# Redesigning a nanobody against a 4-vinyl reductase domain protein

A tryptophan, with its broad, flat indole ring, was the most distinctive residue of the site considered here. It lay in a mostly helical region of the target, a 4-vinyl reductase (4VR) domain-containing protein from Myxococcaceae. The binder was a nanobody of 119 residues. All structures and effects on binding described here came from computation, and none from a laboratory test.

Target sequence: MEPHRWYAQQPVLDVFRNIFERIGPSTVRAIGRKVPEWAVFPRTAPGAIEEALQALQVAYETNHRNGDIGHYRFERTGPRSGRMVCVNPYPCDFDLGLVEAVAEKSRPLHSLRVRVEHAPGDCRKRGDEACAYAVSW

Starting nanobody: QVQLQESGGGLVQAGGSLRLSCAASGTTSRIFFMGWYRQAPGKQREWVAGILADGFKFYADFVKGRFTISRDNAKNTVFLQMNSLKPEDTAVYYCNRYPGFFSPEPGPWGKGTQVTVSS

The predicted pose of the binder on its target:
Amino acid sequence: MEPHRWYAQQPVLDVFRNIFERIGPSTVRAIGRKVPEWAVFPRTAPGAIEEALQALQVAYETNHRNGDIGHYRFERTGPRSGRMVCVNPYPCDFDLGLVEAVAEKSRPLHSLRVRVEHAPGDCRKRGDEACAYAVSW
Amino acid sequence: QVQLQESGGGLVQAGGSLRLSCAASGTTSRIFFMGWYRQAPGKQREWVAGILADGFKFYADFVKGRFTISRDNAKNTVFLQMNSLKPEDTAVYYCNRYPGFFSPEPGPWGKGTQVTVSS
Repeated sequence: MEPHRWYAQQPVLDVFRNIFERIGPSTVRAIGRKVPEWAVFPRTAPGAIEEALQALQVAYETNHRNGDIGHYRFERTGPRSGRMVCVNPYPCDFDLGLVEAVAEKSRPLHSLRVRVEHAPGDCRKRGDEACAYAVSW
Repeated sequence: QVQLQESGGGLVQAGGSLRLSCAASGTTSRIFFMGWYRQAPGKQREWVAGILADGFKFYADFVKGRFTISRDNAKNTVFLQMNSLKPEDTAVYYCNRYPGFFSPEPGPWGKGTQVTVSS
């Protein structure tokens, strides 16, 4: 993936990069967790965690107009688990917070808690193009 | 479309105080993030402080409790209270905003407001 493919979003990304480089990962994650309070998402049924996590891609496409902007892809991996792959210019810890907040808001009634963990493998903190997150509920 | 206007700069003696304002007008959407930045002659623009719509605040390390960011969401206005000013704080101060995640329509940088701190 060429580094400049994100540049259609550059003014926003420059501001975010300036901030994220100067604050710790827990604060970046906290900012990401607040996104669903302000971003426009497709409505999903209460407790429909898979649909809600898949809606991240729809929200991303709806709010980004130019160029190849990457994606958020969620696939279920078991009855109470799935995997979110984030290929986009946003920071690793930001997406961790974002995925946590969406999953927590949509947690099924029979689930006691949601867990989101960075999966082994590629990580944007190391300069890779993607992060993957294991989601369980 | 959101328009931003910085104000409140001026000339002040070291140890003094100034209060900067950033008024947002235009679009009806709540502004997710507002931030203050500064640029001294010959230096790169640097982030100073930020505030989210719910009032969550965070600061660059060099602020060290001297500056306080605040906002009035009803007026879409953000403030930077600067106390104990030092000559090193001399710069043009800018604000910038994001209307929300997944909707990156930042305005261009404005003209800013000059802060000059004399020794």

Numbering runs sequentially along each chain and follows no antibody scheme. Each design was made from, and compared with, the best one so far, called the reference. The first reference was the starting nanobody, which could not be placed on the target with confidence.

## 1. Y98K+S103R

With Y98K+S103R in CDR3, the nanobody was predicted to be a poorer binder than the reference. The substitutions replaced an aromatic ring and a small hydroxyl side chain with long, positive ones, which are costly to bury without a partner. Neither version had a reliable placement, so contacts could not explain the result.

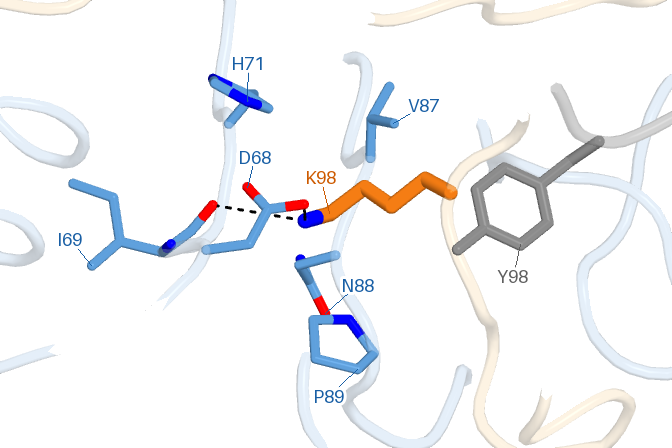
Y98K near target I69, H71 and V87, with the old binder laid onto the new pose; close-ups show the old side chain in gray, the new one in orange and target residues in blue. Throughout, dashed lines are the polar contacts of just the one model drawn; the text counts only contacts that most of the models share.

## 2. F32Y+F101Y

The F32Y+F101Y variant was expected to associate with the target less readily than the reference. Each ring, one in CDR1 and one in CDR3, gained a hydroxyl that would need water or a hydrogen-bond partner. The binding geometry remained uncertain, and the starting nanobody was kept.

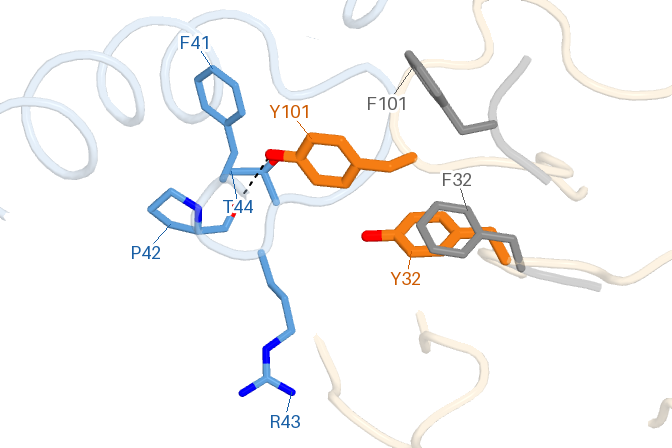
F101Y and F32Y with target F41, P42, R43 and T44, the old binder laid onto the new pose.

## 3. D54G+F56I

In models of the complex, D54G+F56I bound less favorably than the reference. CDR2 lost a negative charge, gained backbone freedom and exchanged a flat ring for a branched side chain. With no trustworthy pose, the setback could not be traced to any of these changes.

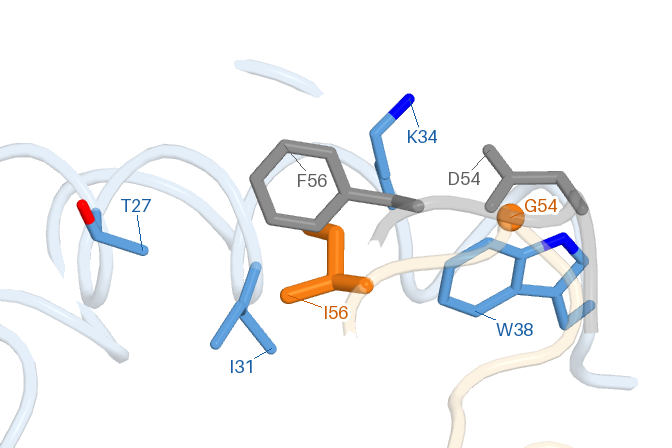
F56I and D54G with target T27, I31, K34 and W38.

## 4. F32W+F56Q

F32W+F56Q diminished predicted binding. It enlarged the CDR1 ring and put a polar amide in place of the CDR2 ring. Both positions had now been changed twice without benefit, although the models were too uncertain to show why.

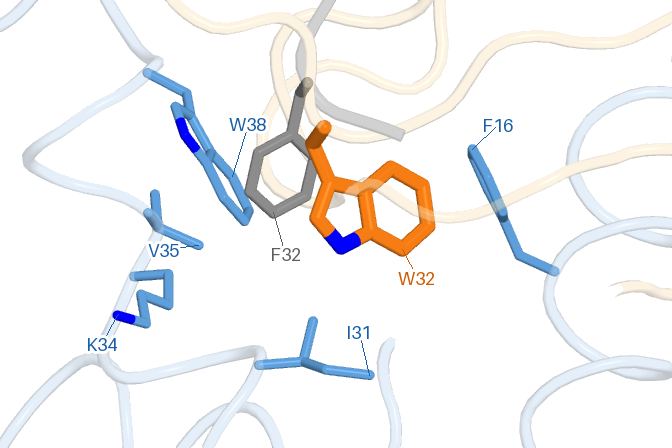
F32W with target F16, I31, K34, V35 and W38.

## 5. F58W+F102P

F58W+F102P gave what was predicted to be a weaker binder than the reference. Tryptophan added bulk in CDR2, while proline removed a ring and a backbone NH from CDR3 and restricted the loop's shape. No dependable contacts were available to separate these effects.

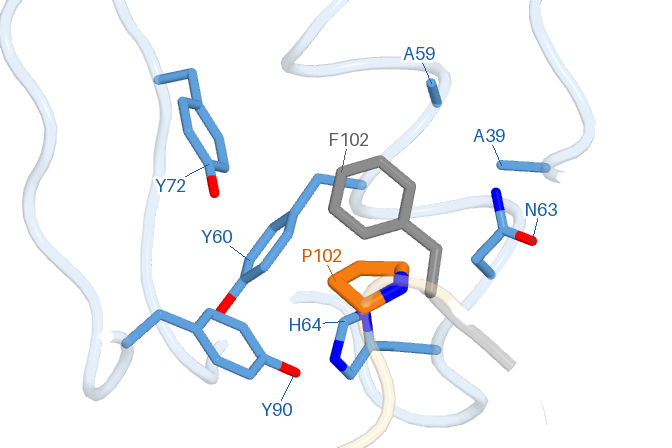
F102P with target A39, A59, N63, H64 and Y90.

## 6. F101M+P104G

The F101M+P104G variant was expected to associate about as readily as the reference, which stayed in place. Methionine kept position 101 hydrophobic, and glycine loosened CDR3. The pose was still unresolved, and the tie could have reflected either two neutral substitutions or a gain cancelling a loss.

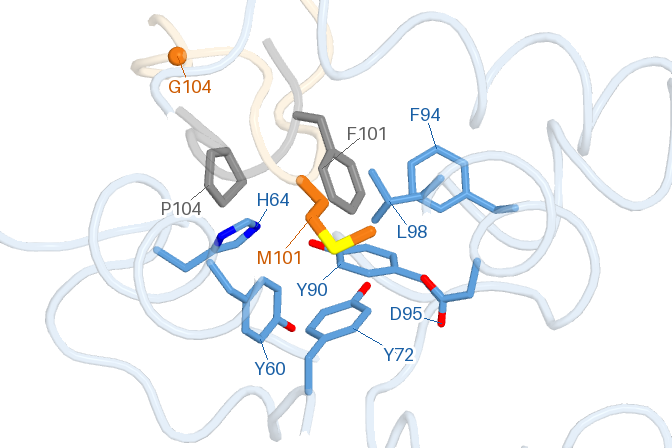
F101M and P104G with target H64, Y72, Y90 and F94.

## 7. D54K+Y98L

When modelled with the target, D54K+Y98L bound less favorably than the reference. It reversed a charge in CDR2 and replaced a CDR3 tyrosine with a smaller, aliphatic residue. Again, the placement was too doubtful to supply a reason.

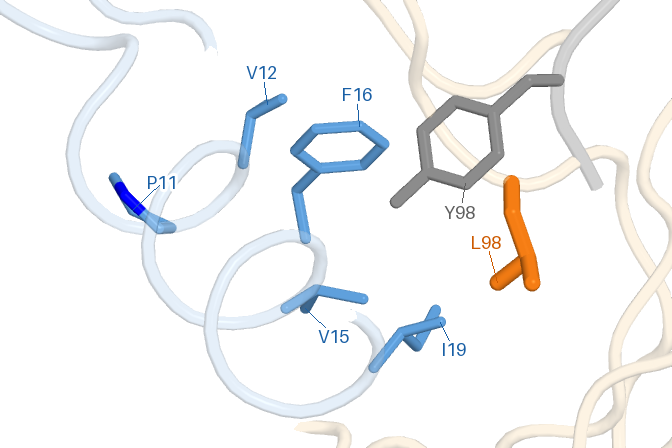
Y98L with target P11, V12, V15, F16 and I19.

## 8. F58M+F102L

Predicted binding fell with F58M+F102L. Both substitutions, in CDR2 and CDR3 respectively, kept hydrophobic character but gave up an aromatic ring. Shape may therefore have mattered at one or both positions, though no reliable pose supported that inference.

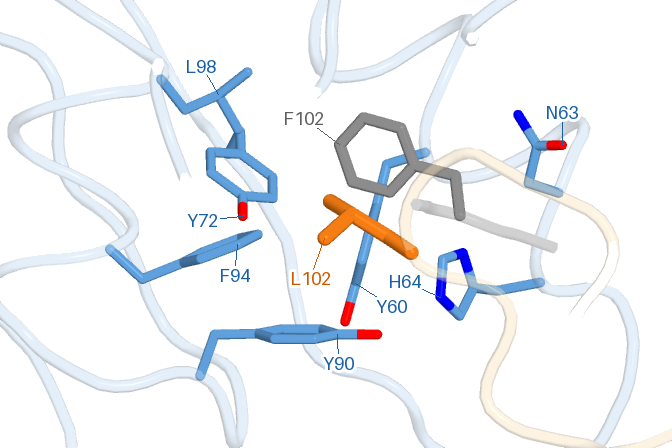
F102L with target N63, H64, Y72, Y90 and F94.

## 9. F32L+F101A

Carrying F32L+F101A, the nanobody was computed to be a poorer binder than the reference. Leucine trimmed the CDR1 side chain, and alanine cut the CDR3 one back to a methyl group. Less hydrophobic surface was available for burial, but the models could not establish where it would have gone.

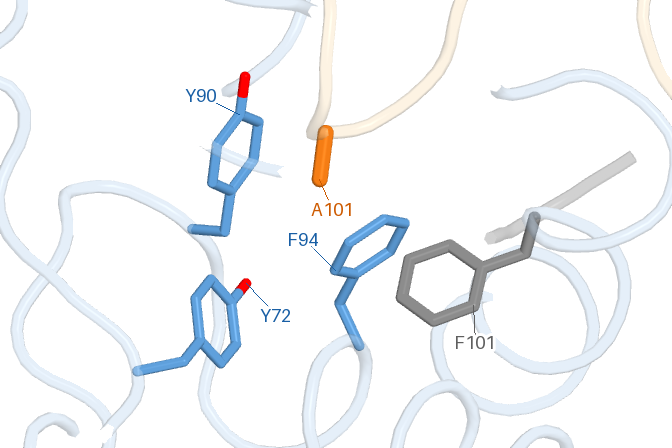
F101A with target Y72, Y90 and F94, the old binder laid onto the new pose.

## 10. F32Y+F102N

The F32Y+F102N variant was predicted to associate less readily than the reference. Both substitutions added polarity, and asparagine also removed a large hydrophobic face from CDR3. The pose stayed undefined, leaving the result unexplained and the reference unchanged.

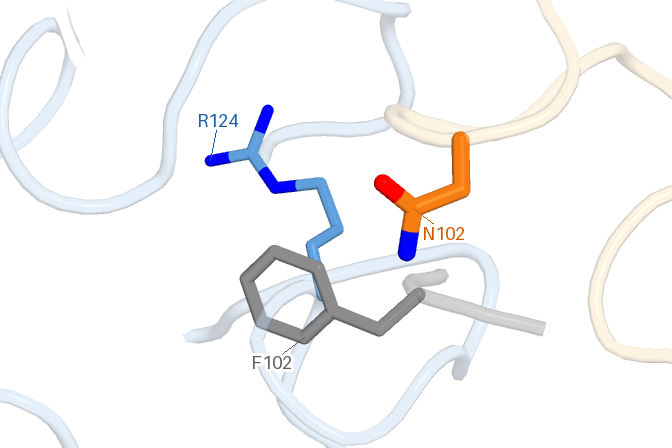
F102N with target R124, the old binder laid onto the new pose.

## 11. A53G+P104G

In the computed complex, A53G+P104G bound more favorably than the reference, and it became the new reference. It was also the first design with a credible pose. Yet G53 in CDR2 made no consistent contact, and G104 in CDR3 only grazed target N63.

The benefit was probably indirect, since glycine allows backbone angles that other residues disfavor and may have let the loops settle against the target. P104G had produced only a tie in design 6, but its partner there was different, so neither glycine could take sole credit.

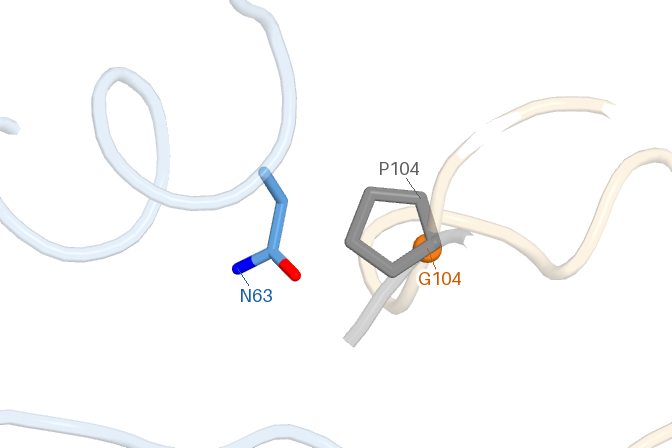
P104G with target N63, the old binder laid onto the new pose.

## 12. F58I+Y98I+P106I

F58I+Y98I+P106I enhanced predicted binding and was carried forward. In CDR3, Y98 had only brushed target V12, whereas I98 sat against both V12 and F16. Position 106 moved from target V12 to V15. In CDR2, F58 had covered target I23, T27 and I31, while I58 retained only I31.

Elsewhere, binder F32 reached target F16, and binder F101 exchanged target I19 and I31 for V35 and Y90. Binder L52 lost contact with target W38. Compact, branched side chains may have allowed a better fit to the hydrophobic helix surfaces, although their individual contributions were not separable.

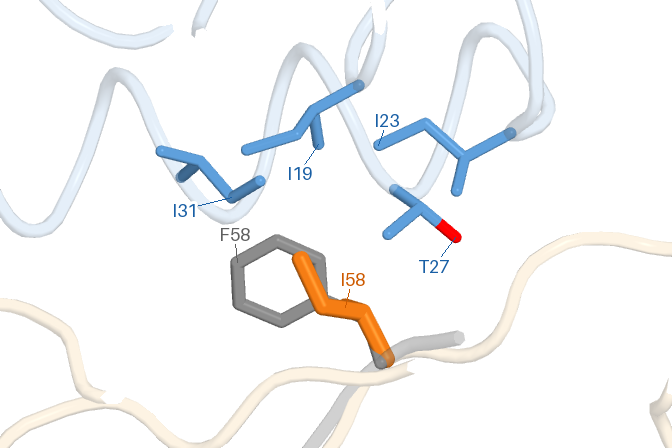
F58I with target I19, I23, T27 and I31.

## 13. I98L+G107T

With I98L+G107T in CDR3, the nanobody was expected to be a poorer binder than the reference. L98 kept target F16 but lost V12, and position 107 had no persistent contact as either glycine or threonine. Binder F32 also lost target F16, and binder I106 lost V15, despite a new hydrogen bond from the binder's F102 backbone to target N63.

Leucine branches one carbon farther from the backbone than isoleucine, which may have suited this patch less well. That reading fitted design 7, but leucine was never tested alone.

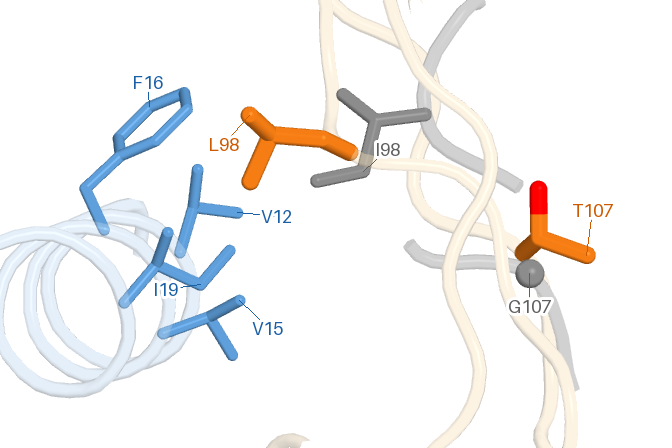
I98L and G107T with target V12, V15, F16 and I19.

## 14. F33N+G53A

The F33N+G53A variant was predicted to associate far less readily than the reference. Before the change, F33 in CDR1 had rested on target I19, and G53 in CDR2 had lightly touched target W38. Afterwards, the nanobody could no longer be placed reliably.

Asparagine would be a poor partner for an isoleucine side chain, and the restored methyl at 53 may have crowded the loop or restricted its shape. Every design with A53 had lacked a dependable pose, but the loss of F33 could also have caused this collapse.

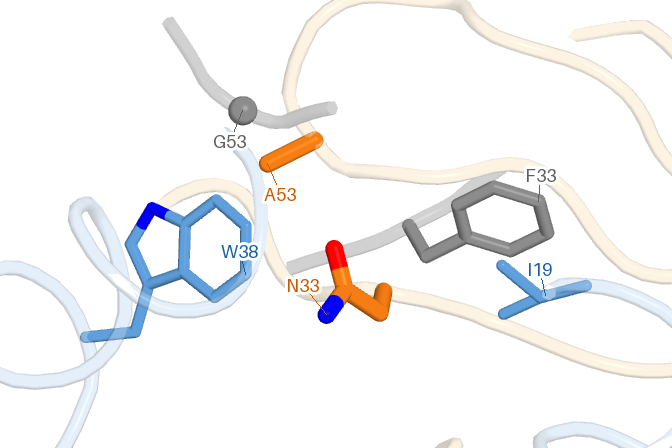
F33N and G53A with target I19 and W38.

## 15. I58L+S103E

In the modelled complex, I58L+S103E bound less favorably than the reference. L58 in CDR2 met target I31 just as I58 had. In CDR3, S103 had lain against target N63, whereas E103 made only glancing contact. Binder I98 also lost target V12.

A long, charged side chain may have fitted position 103 poorly, as the arginine in design 1 also hinted. An effect of the leucine could not be excluded.

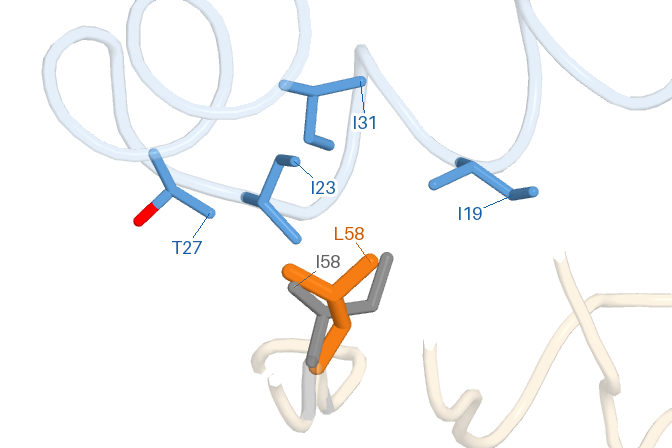
I58L with target I19, I23, T27 and I31.

## 16. L52F+G107D

Predicted binding rose with L52F+G107D, which became the reference. L52 in CDR2 had contacted only target K34, while F52 reached F16 and I31 as well. D107 in CDR3, like the glycine before it, made no lasting contact.

Binder F33 gained target F16, binder I98 gained V15, and the binder's F101 backbone formed a hydrogen bond to target Q9. A close approach of like charges, between binder D54 and target E37, disappeared. So did the contacts of binder A60 with target R22 and binder F102 with target Y60. The larger ring plausibly filled hydrophobic space between the helices, though D107 may have helped indirectly.

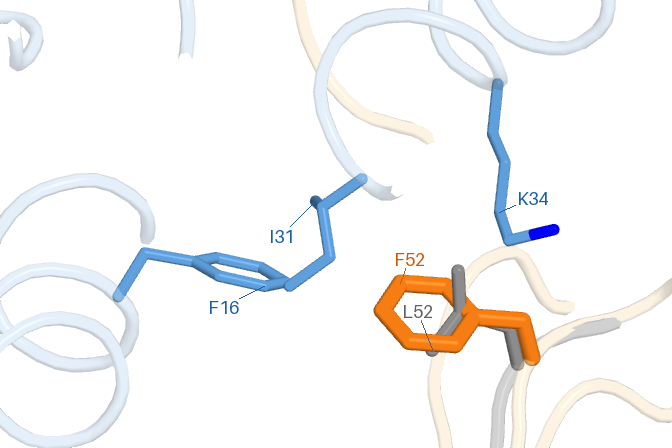
L52F with target F16, I31 and K34.

## 17. G100S+E105Q

G100S+E105Q in CDR3 yielded a predicted weaker binder than the reference. G100 had just touched target W38, and S100 formed a hydrogen bond to that residue's backbone. Position 105 skimmed target V12 both before and after.

However, binder F101 lost its backbone-to-backbone hydrogen bond with W38, and the binder's F102 backbone lost its bond to target N63. New contacts from binder F102 to target V35 and binder I106 to target V12 evidently did not compensate. Serine may have gained its own bond at the cost of the loop's wider fit.

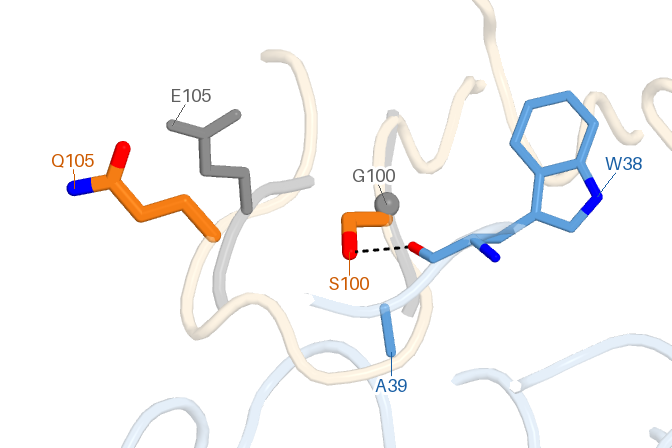
G100S and E105Q with target W38 and A39.

## 18. F56E+F102I

The F56E+F102I variant was expected to associate less readily than the reference. In CDR2, F56 had lain across target T27, A30 and K34. E56 kept only K34, with which it formed a salt bridge. In CDR3, F102 had nestled among target A39, A59, H64 and Y90, with a backbone hydrogen bond to N63, whereas I102 met only V40.

Binder F33 and F52 both lost target F16, and binder F101 lost its bond to Q9. Meanwhile, binder R45 and W47 gained contacts with target N18, and binder A60 regained R22. The nanobody seemed to have shifted, and the salt bridge apparently could not repay the loss of two well-seated rings.

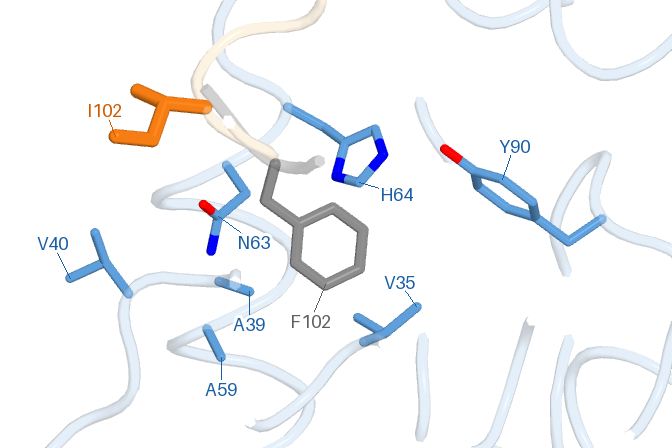
F102I with target A39, V40, A59, N63, H64 and Y90.

## What the target wants from a binder

The best was design 16, which carried L52F+A53G+F58I+Y98I+P104G+P106I+G107D relative to the start. It was predicted to bind far better than the starting nanobody, although its interface was modelled with only moderate confidence.

Final nanobody: QVQLQESGGGLVQAGGSLRLSCAASGTTSRIFFMGWYRQAPGKQREWVAGIFGDGFKIYADFVKGRFTISRDNAKNTVFLQMNSLKPEDTAVYYCNRIPGFFSGEIDPWGKGTQVTVSS

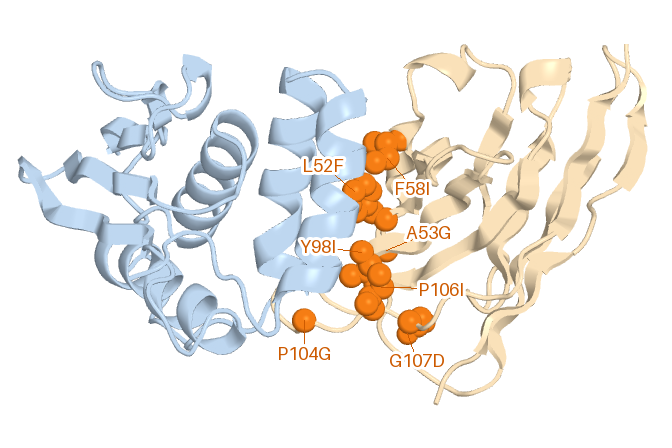
The whole final complex, with the target in pale blue, the binder in pale orange and side chains that differ from the start as orange spheres.

The predictions favored hydrophobic coverage of the target's helices, centered on F16. Binder F32, F33, F52, I98 and F101 all converged on that residue. Phenylalanines at binder 56 and 102 covered flanking patches, the first around target T27, A30 and K34 and the second around A39, H64 and Y90. Isoleucine suited binder 98, against target V12, V15 and F16, and the isoleucines at 58 and 106 arrived with it. Framework residues also took part, with binder Y37 on target V15 and binder W47 on I19, R22 and I23.

Target W38 offered both its side chain, met by binder R30 and F32, and its backbone, bonded to that of binder F101. The models favored keeping this bond, the CDR3 backbone bonds to target Q9 and N63, and the salt bridge from binder D54 to target K34. They also favored glycine at binder 53, 100 and 104, probably for loop shape.

The predictions argued against polar or smaller replacements for the interface rings, enlargement of F32, leucine at 98 and long, charged side chains at 103. A new hydrogen bond or salt bridge brought no predicted gain when the surrounding fit suffered. Because every design combined substitutions, these preferences were inferred from the pattern across designs, and none was established for a single position alone.